# Side-chain swaps in a minibinder against a DUF35 domain-containing protein

The target was a bacterial DUF35 domain-containing protein.

Target sequence: MSEVRIGSLSPEAYFSEALRAGRLEVQMCRSCGLSFFFPRTHCTHCRSQEYAWRPMRTGATLYSYSEIPATPQAPARNVILADMDEGFRMMSTLLDEGELRIGMRLTARPDPQRARVVFGPEAP

Starting binder sequence: QLHMNFAGKIRARYAIKSKEEAEEAIRMIQFALRMARRAGNKDDMRAYRLVLRDLRIVLKLFQ

All structures and effects described here were predicted by models, and none was tested in the laboratory.

## K17L, F31L and M35R

In the binder's first helix, F31 lay against target E12, F15, F37, F38 and P39, and M35 against target F15 and S16. Binder loop residue K17 grazed target Y63. Swapping all three was expected to reduce affinity sharply. The candidate could not be placed reliably on the target, so no contacts explained the loss, and the starting design remained the parent sequence.

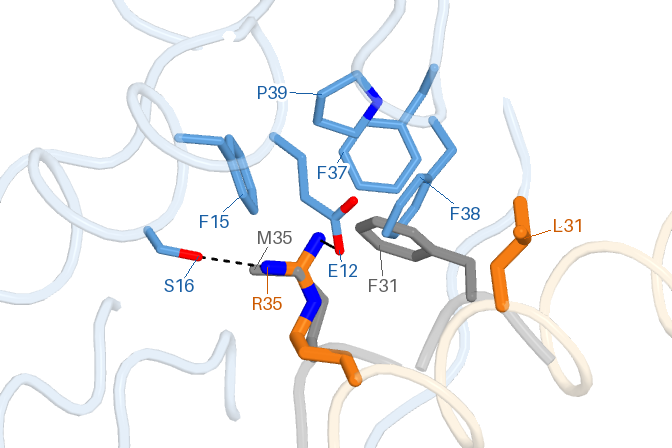
M35R and F31L near target F15, S16 and F38, with old side chains gray, new ones orange and target residues blue. Dashes in these pictures mark polar contacts in a single prediction; the discussion ignores those that don't recur across predictions.

## I10Y

I10, on the binder's second strand, rested on target I68. With tyrosine there, predicted affinity stayed about the same. The ring only skimmed target E67, I68 and P69, suggesting that close packing here mattered little.

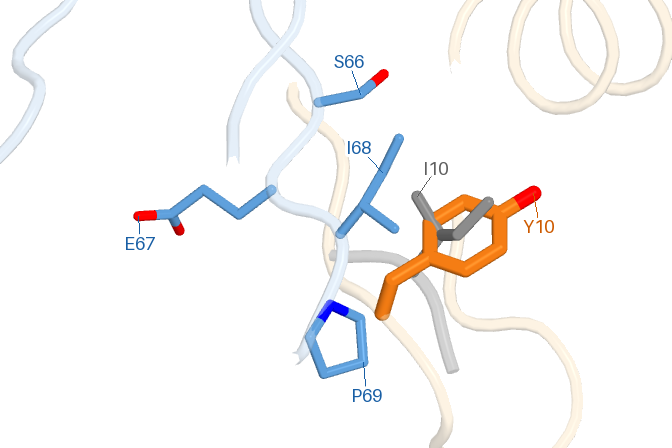
I10Y beside target E67, I68 and P69.

## E21T

E21, in the binder's first helix, formed a hydrogen bond with target Y63 and a salt bridge with target R89. The swap to threonine was expected to leave affinity largely unchanged. T21 gave up both bonds but leaned on Y63, while binder M28 reached target L81, so packing may have compensated.

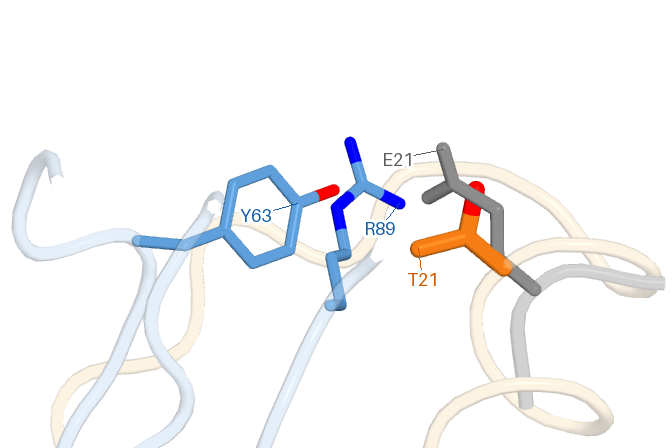
E21T with target Y63 and R89.

## A15Y, F31V and D44Q

Binder loop residue A15 made backbone hydrogen bonds to target Y63 and S64, and binder F31 covered the target's aromatic patch around F38. D44, in the binder's second helix, formed salt bridges with target R77 and R116. This candidate was expected to reduce affinity. Y15 only brushed Y63, V31 retained just F38, and neutral Q44 lost the salt bridges. Any of these losses could have contributed.

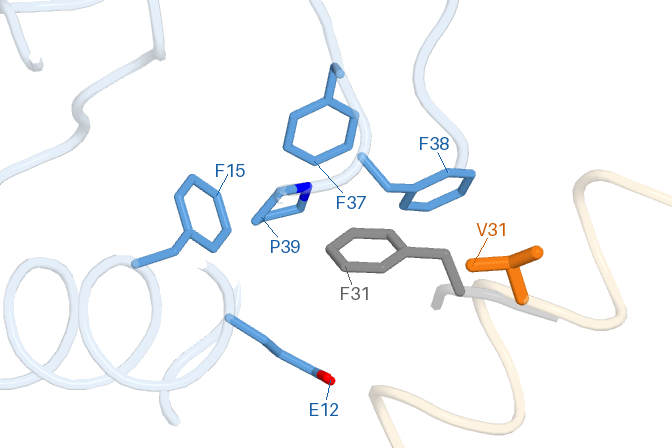
F31V against target F15, F37, F38 and P39.

## F31N, R38E and D44A

Binder F31 sat on the aromatic patch, its helix neighbor R38 touched target E12 and A13, and binder D44 paired with the target arginines. Together, the swaps were expected to reduce affinity greatly. No trustworthy complex emerged. Removing the charge at 44 or placing an acid near target E12 might have hurt, but the effects could not be separated.

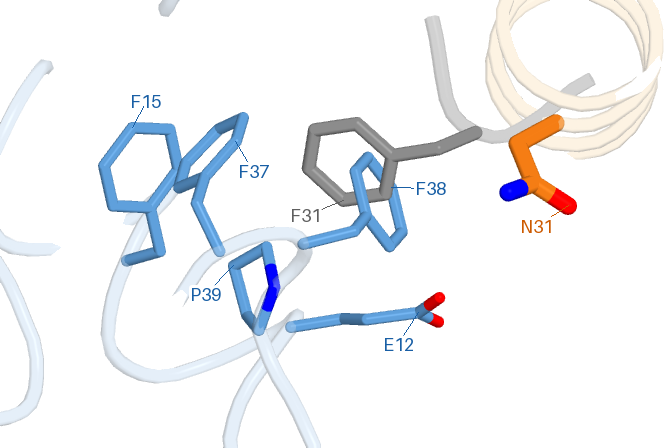
F31N among target E12, F15, F37 and F38.

## I29A

I29, in the binder's first helix, contacted target M91. Trimming it to alanine was expected to enhance affinity, and this candidate became the parent sequence. A29 still touched M91, now joined by binder M28 and Y48, while binder R27 reached target F38. The smaller side chain probably let its neighbors settle closer to the target.

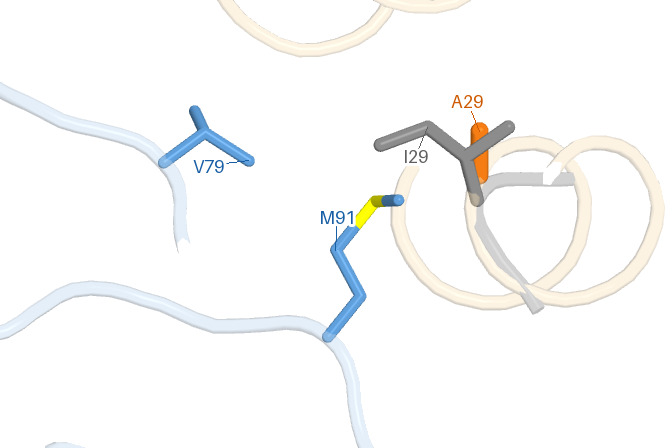
I29A next to target V79 and M91.

## K9Y, R11I and R46N

On the binder's second strand, K9 grazed target I68 and P69, and R11 shared a backbone hydrogen bond with target E67. R46, in the binder's second helix, lightly touched target I68 and T71. Little change in affinity was expected from these swaps, and they were not kept. Y9 and N46 made no lasting contact, and I11 merely brushed target S66, suggesting a tolerant edge of the interface.

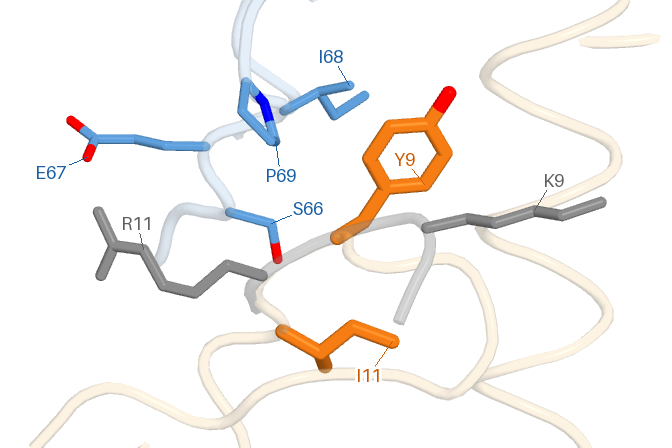
R11I and K9Y near target S66 through P69, with the old binder laid onto the new pose.

## R11Q, R13Y and M28N

Binder strand residues R11 and R13 paired through their backbones with target E67 and Y65, respectively. M28, in the binder's first helix, lay against target F38, R89 and M91. The combination was expected to enhance affinity and was carried forward as the parent sequence.

N28 nestled among target F38, L81, M90 and M91 and hydrogen-bonded to the backbone of target R89 and M91. Q11 grazed target S66, and Y13 rested on it. An amide can satisfy backbone groups in a way that methionine cannot, making N28 a plausible contributor, although it was not tried alone.

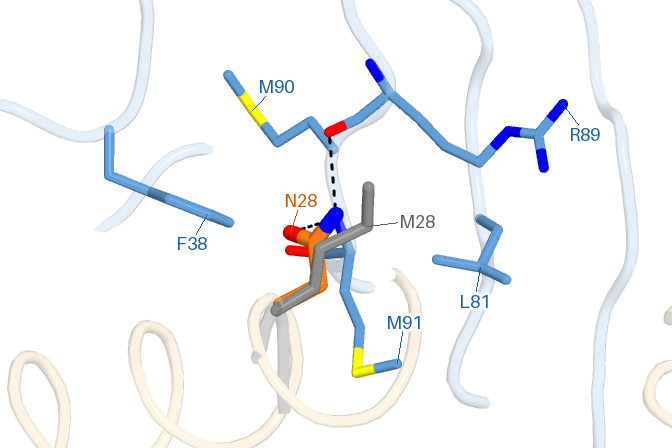
M28N surrounded by target F38, L81, R89, M90 and M91.

## D44P

Binder D44 still held its salt bridges to target R77 and R116. Proline in its place was expected to reduce affinity severely. The binder shifted, bringing P44 against target Y63 and S64 and separating binder N28 from target L81. The lost charge was a likely cause, though proline might also have disturbed the helix.

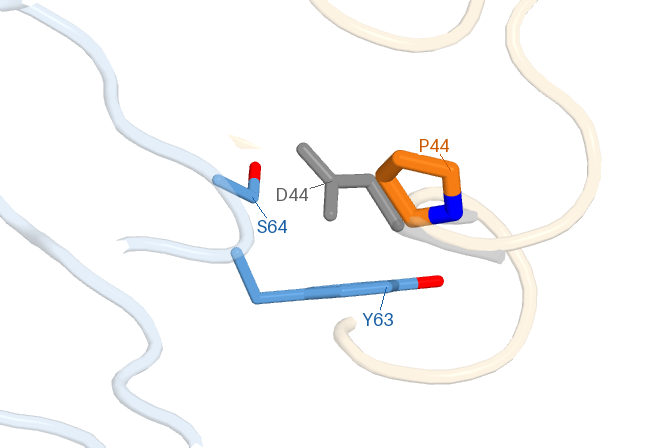
D44P with target Y63 and S64, the old binder overlaid on the new pose.

## Y13R

This swap restored arginine at binder position 13, where tyrosine had rested on target S66. Expected affinity hardly moved, so the parent sequence kept Y13. R13 regained its packing and backbone hydrogen bond with target Y65. Because either residue served, the earlier gain probably came from R11Q, M28N or both.

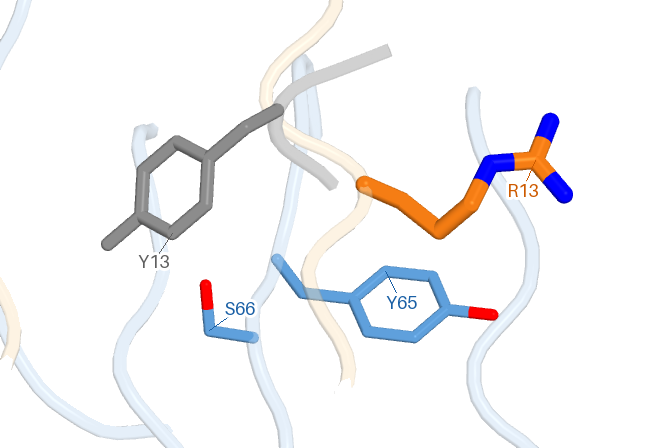
Y13R alongside target Y65 and S66.

## A47Q

A47, in the binder's second helix, touched target R77. Glutamine was expected neither to enhance nor to reduce affinity appreciably. Q47 lay against target V79, and binder D44 traded its salt bridge with target R77 for one with target R114. That exchange may have preserved the electrostatic attraction.

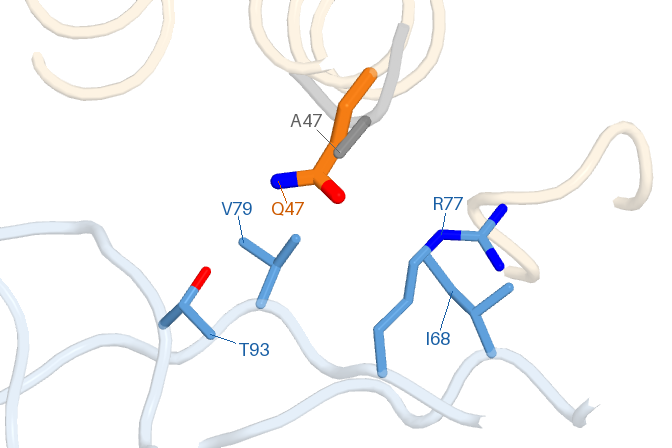
A47Q near target I68, R77, V79 and T93.

## F31N

Binder F31, which spanned target E12, F15, F37, F38 and P39, was now swapped alone. Predicted affinity was about that of the parent sequence, which was retained. N31 touched only F38, but binder M35 also reached that ring, and binder R34 and R38 settled against target E12, perhaps compensating. This pointed toward R38E or D44A in the earlier triple swap, although the parent sequence had changed since then.

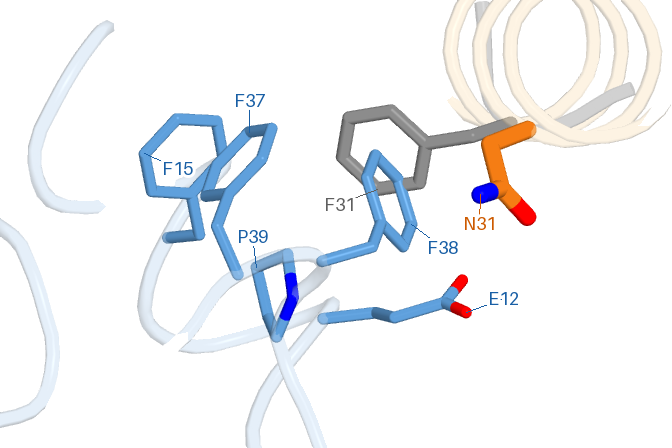
F31N facing target F15, F37, F38 and P39.

## A47P

Proline replaced binder A47, which lay against target R77. No clear change in affinity was expected. P47 kept that contact; binder D43 lost a salt bridge to R77, while binder N41 gained a hydrogen bond to the backbone of target R114. These changes may have balanced, and the second helix appeared able to accept a proline here.

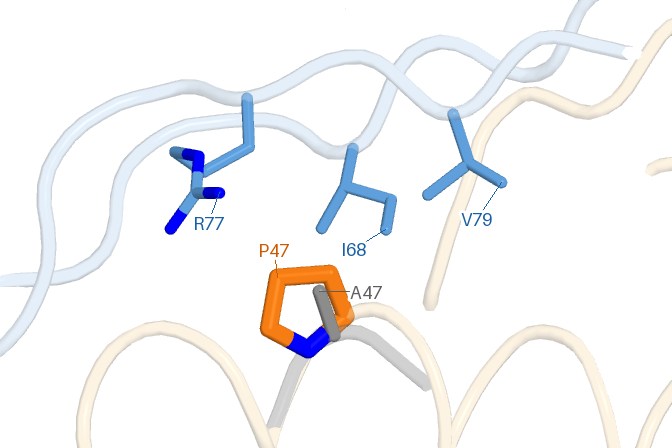
A47P beside target I68, R77 and V79.

## D44A

Binder D44, the partner of target R77 and R116, was cut back to alanine. This single swap was expected to reduce affinity by a large margin. A44 had no stable contact, and the salt bridges from binder E21 to target R89 and from binder D43 to target R77 also disappeared. Since alanine suits helices, the missing carboxylate was the likeliest explanation, consistent with the candidates carrying glutamine or proline here.

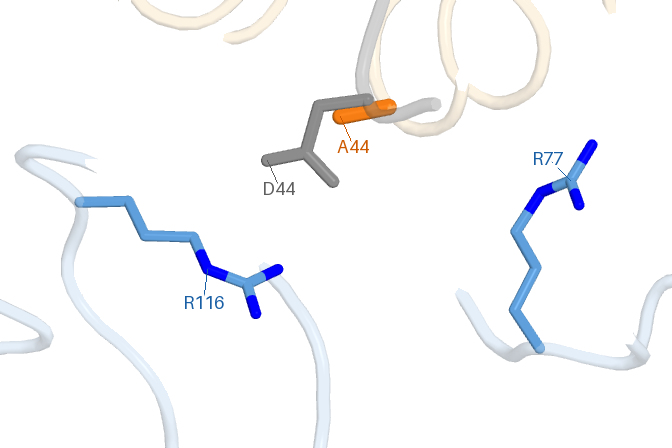
D44A opposite target R77 and R116.

## K9G

K9, on the binder's second strand, made only glancing contact with target S66, E67 and P69. Glycine was expected to enhance affinity, and the swap joined the parent sequence. G9 itself just skimmed E67 and P69, but binder Q1 reached target I102, and binder Y14 gained packing with target S64 and a hydrogen bond to target S66. Contacts at position 9 did not explain the gain; added flexibility may have helped the strand seat itself.

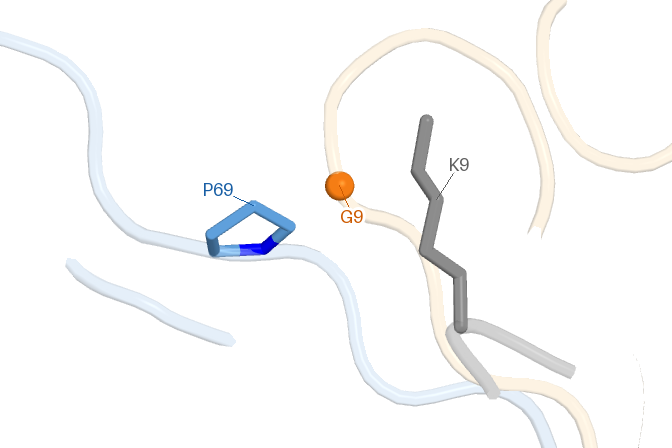
K9G near target P69, with the old binder laid onto the new pose.

## A29S, F31Y and Y48R

Binder A29 touched target M91, binder F31 covered the aromatic patch, and Y48, in the binder's second helix, lay on target V79 and M91. These swaps were expected to reduce affinity steeply and were not kept. The model gave no reliable placement. Adding polarity and charge near hydrophobic V79 and M91 may have been costly, but no individual swap could be blamed.

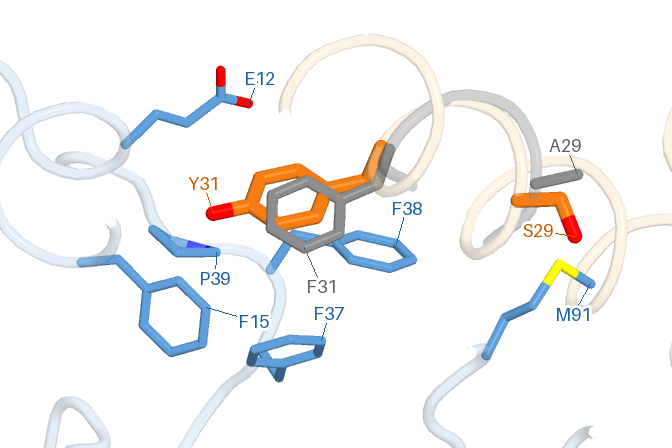
F31Y and A29S near target F15, F38 and M91, with the variant laid onto the earlier design's pose.

## The resulting design and what the predictions favored

The best candidate carried K9G, R11Q, R13Y, M28N and I29A, which together were expected to enhance affinity greatly over the starting design.

Final binder sequence: QLHMNFAGGIQAYYAIKSKEEAEEAIRNAQFALRMARRAGNKDDMRAYRLVLRDLRIVLKLFQ

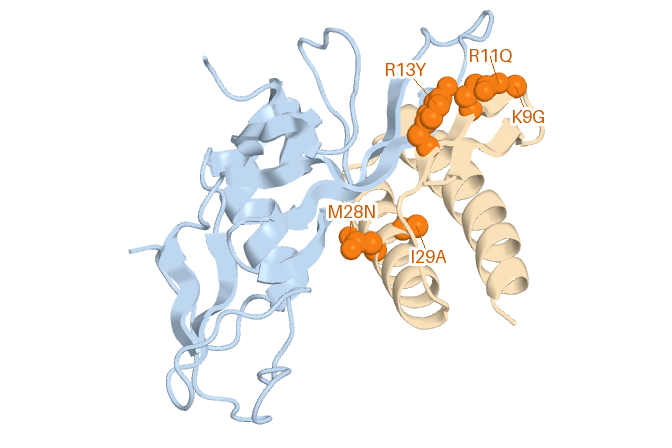
The whole final complex, with the target pale blue, the binder pale orange and side chains that differ from the start as orange spheres.

The predictions most clearly favored aspartate at binder position 44, facing target R77 and R116. Around target M91, they favored a small alanine at binder position 29 and, less certainly, an asparagine at 28 that could bond to the target backbone. Binder Y48 and V51 supplied hydrophobic packing nearby. The binder's second strand paired with target Y65 and E67 through its backbone, accepted varied side chains at 10, 11 and 13, and did best with glycine at 9.

Binder positions 21, 31 and 47 tolerated the single swaps tried, so even the broad contact of F31 did not make it essential. The predictions argued against removing the charge at 44 and, on the weaker evidence of combined swaps, against arginine at the packing positions 35 and 48 or an acid at 38, beside target E12.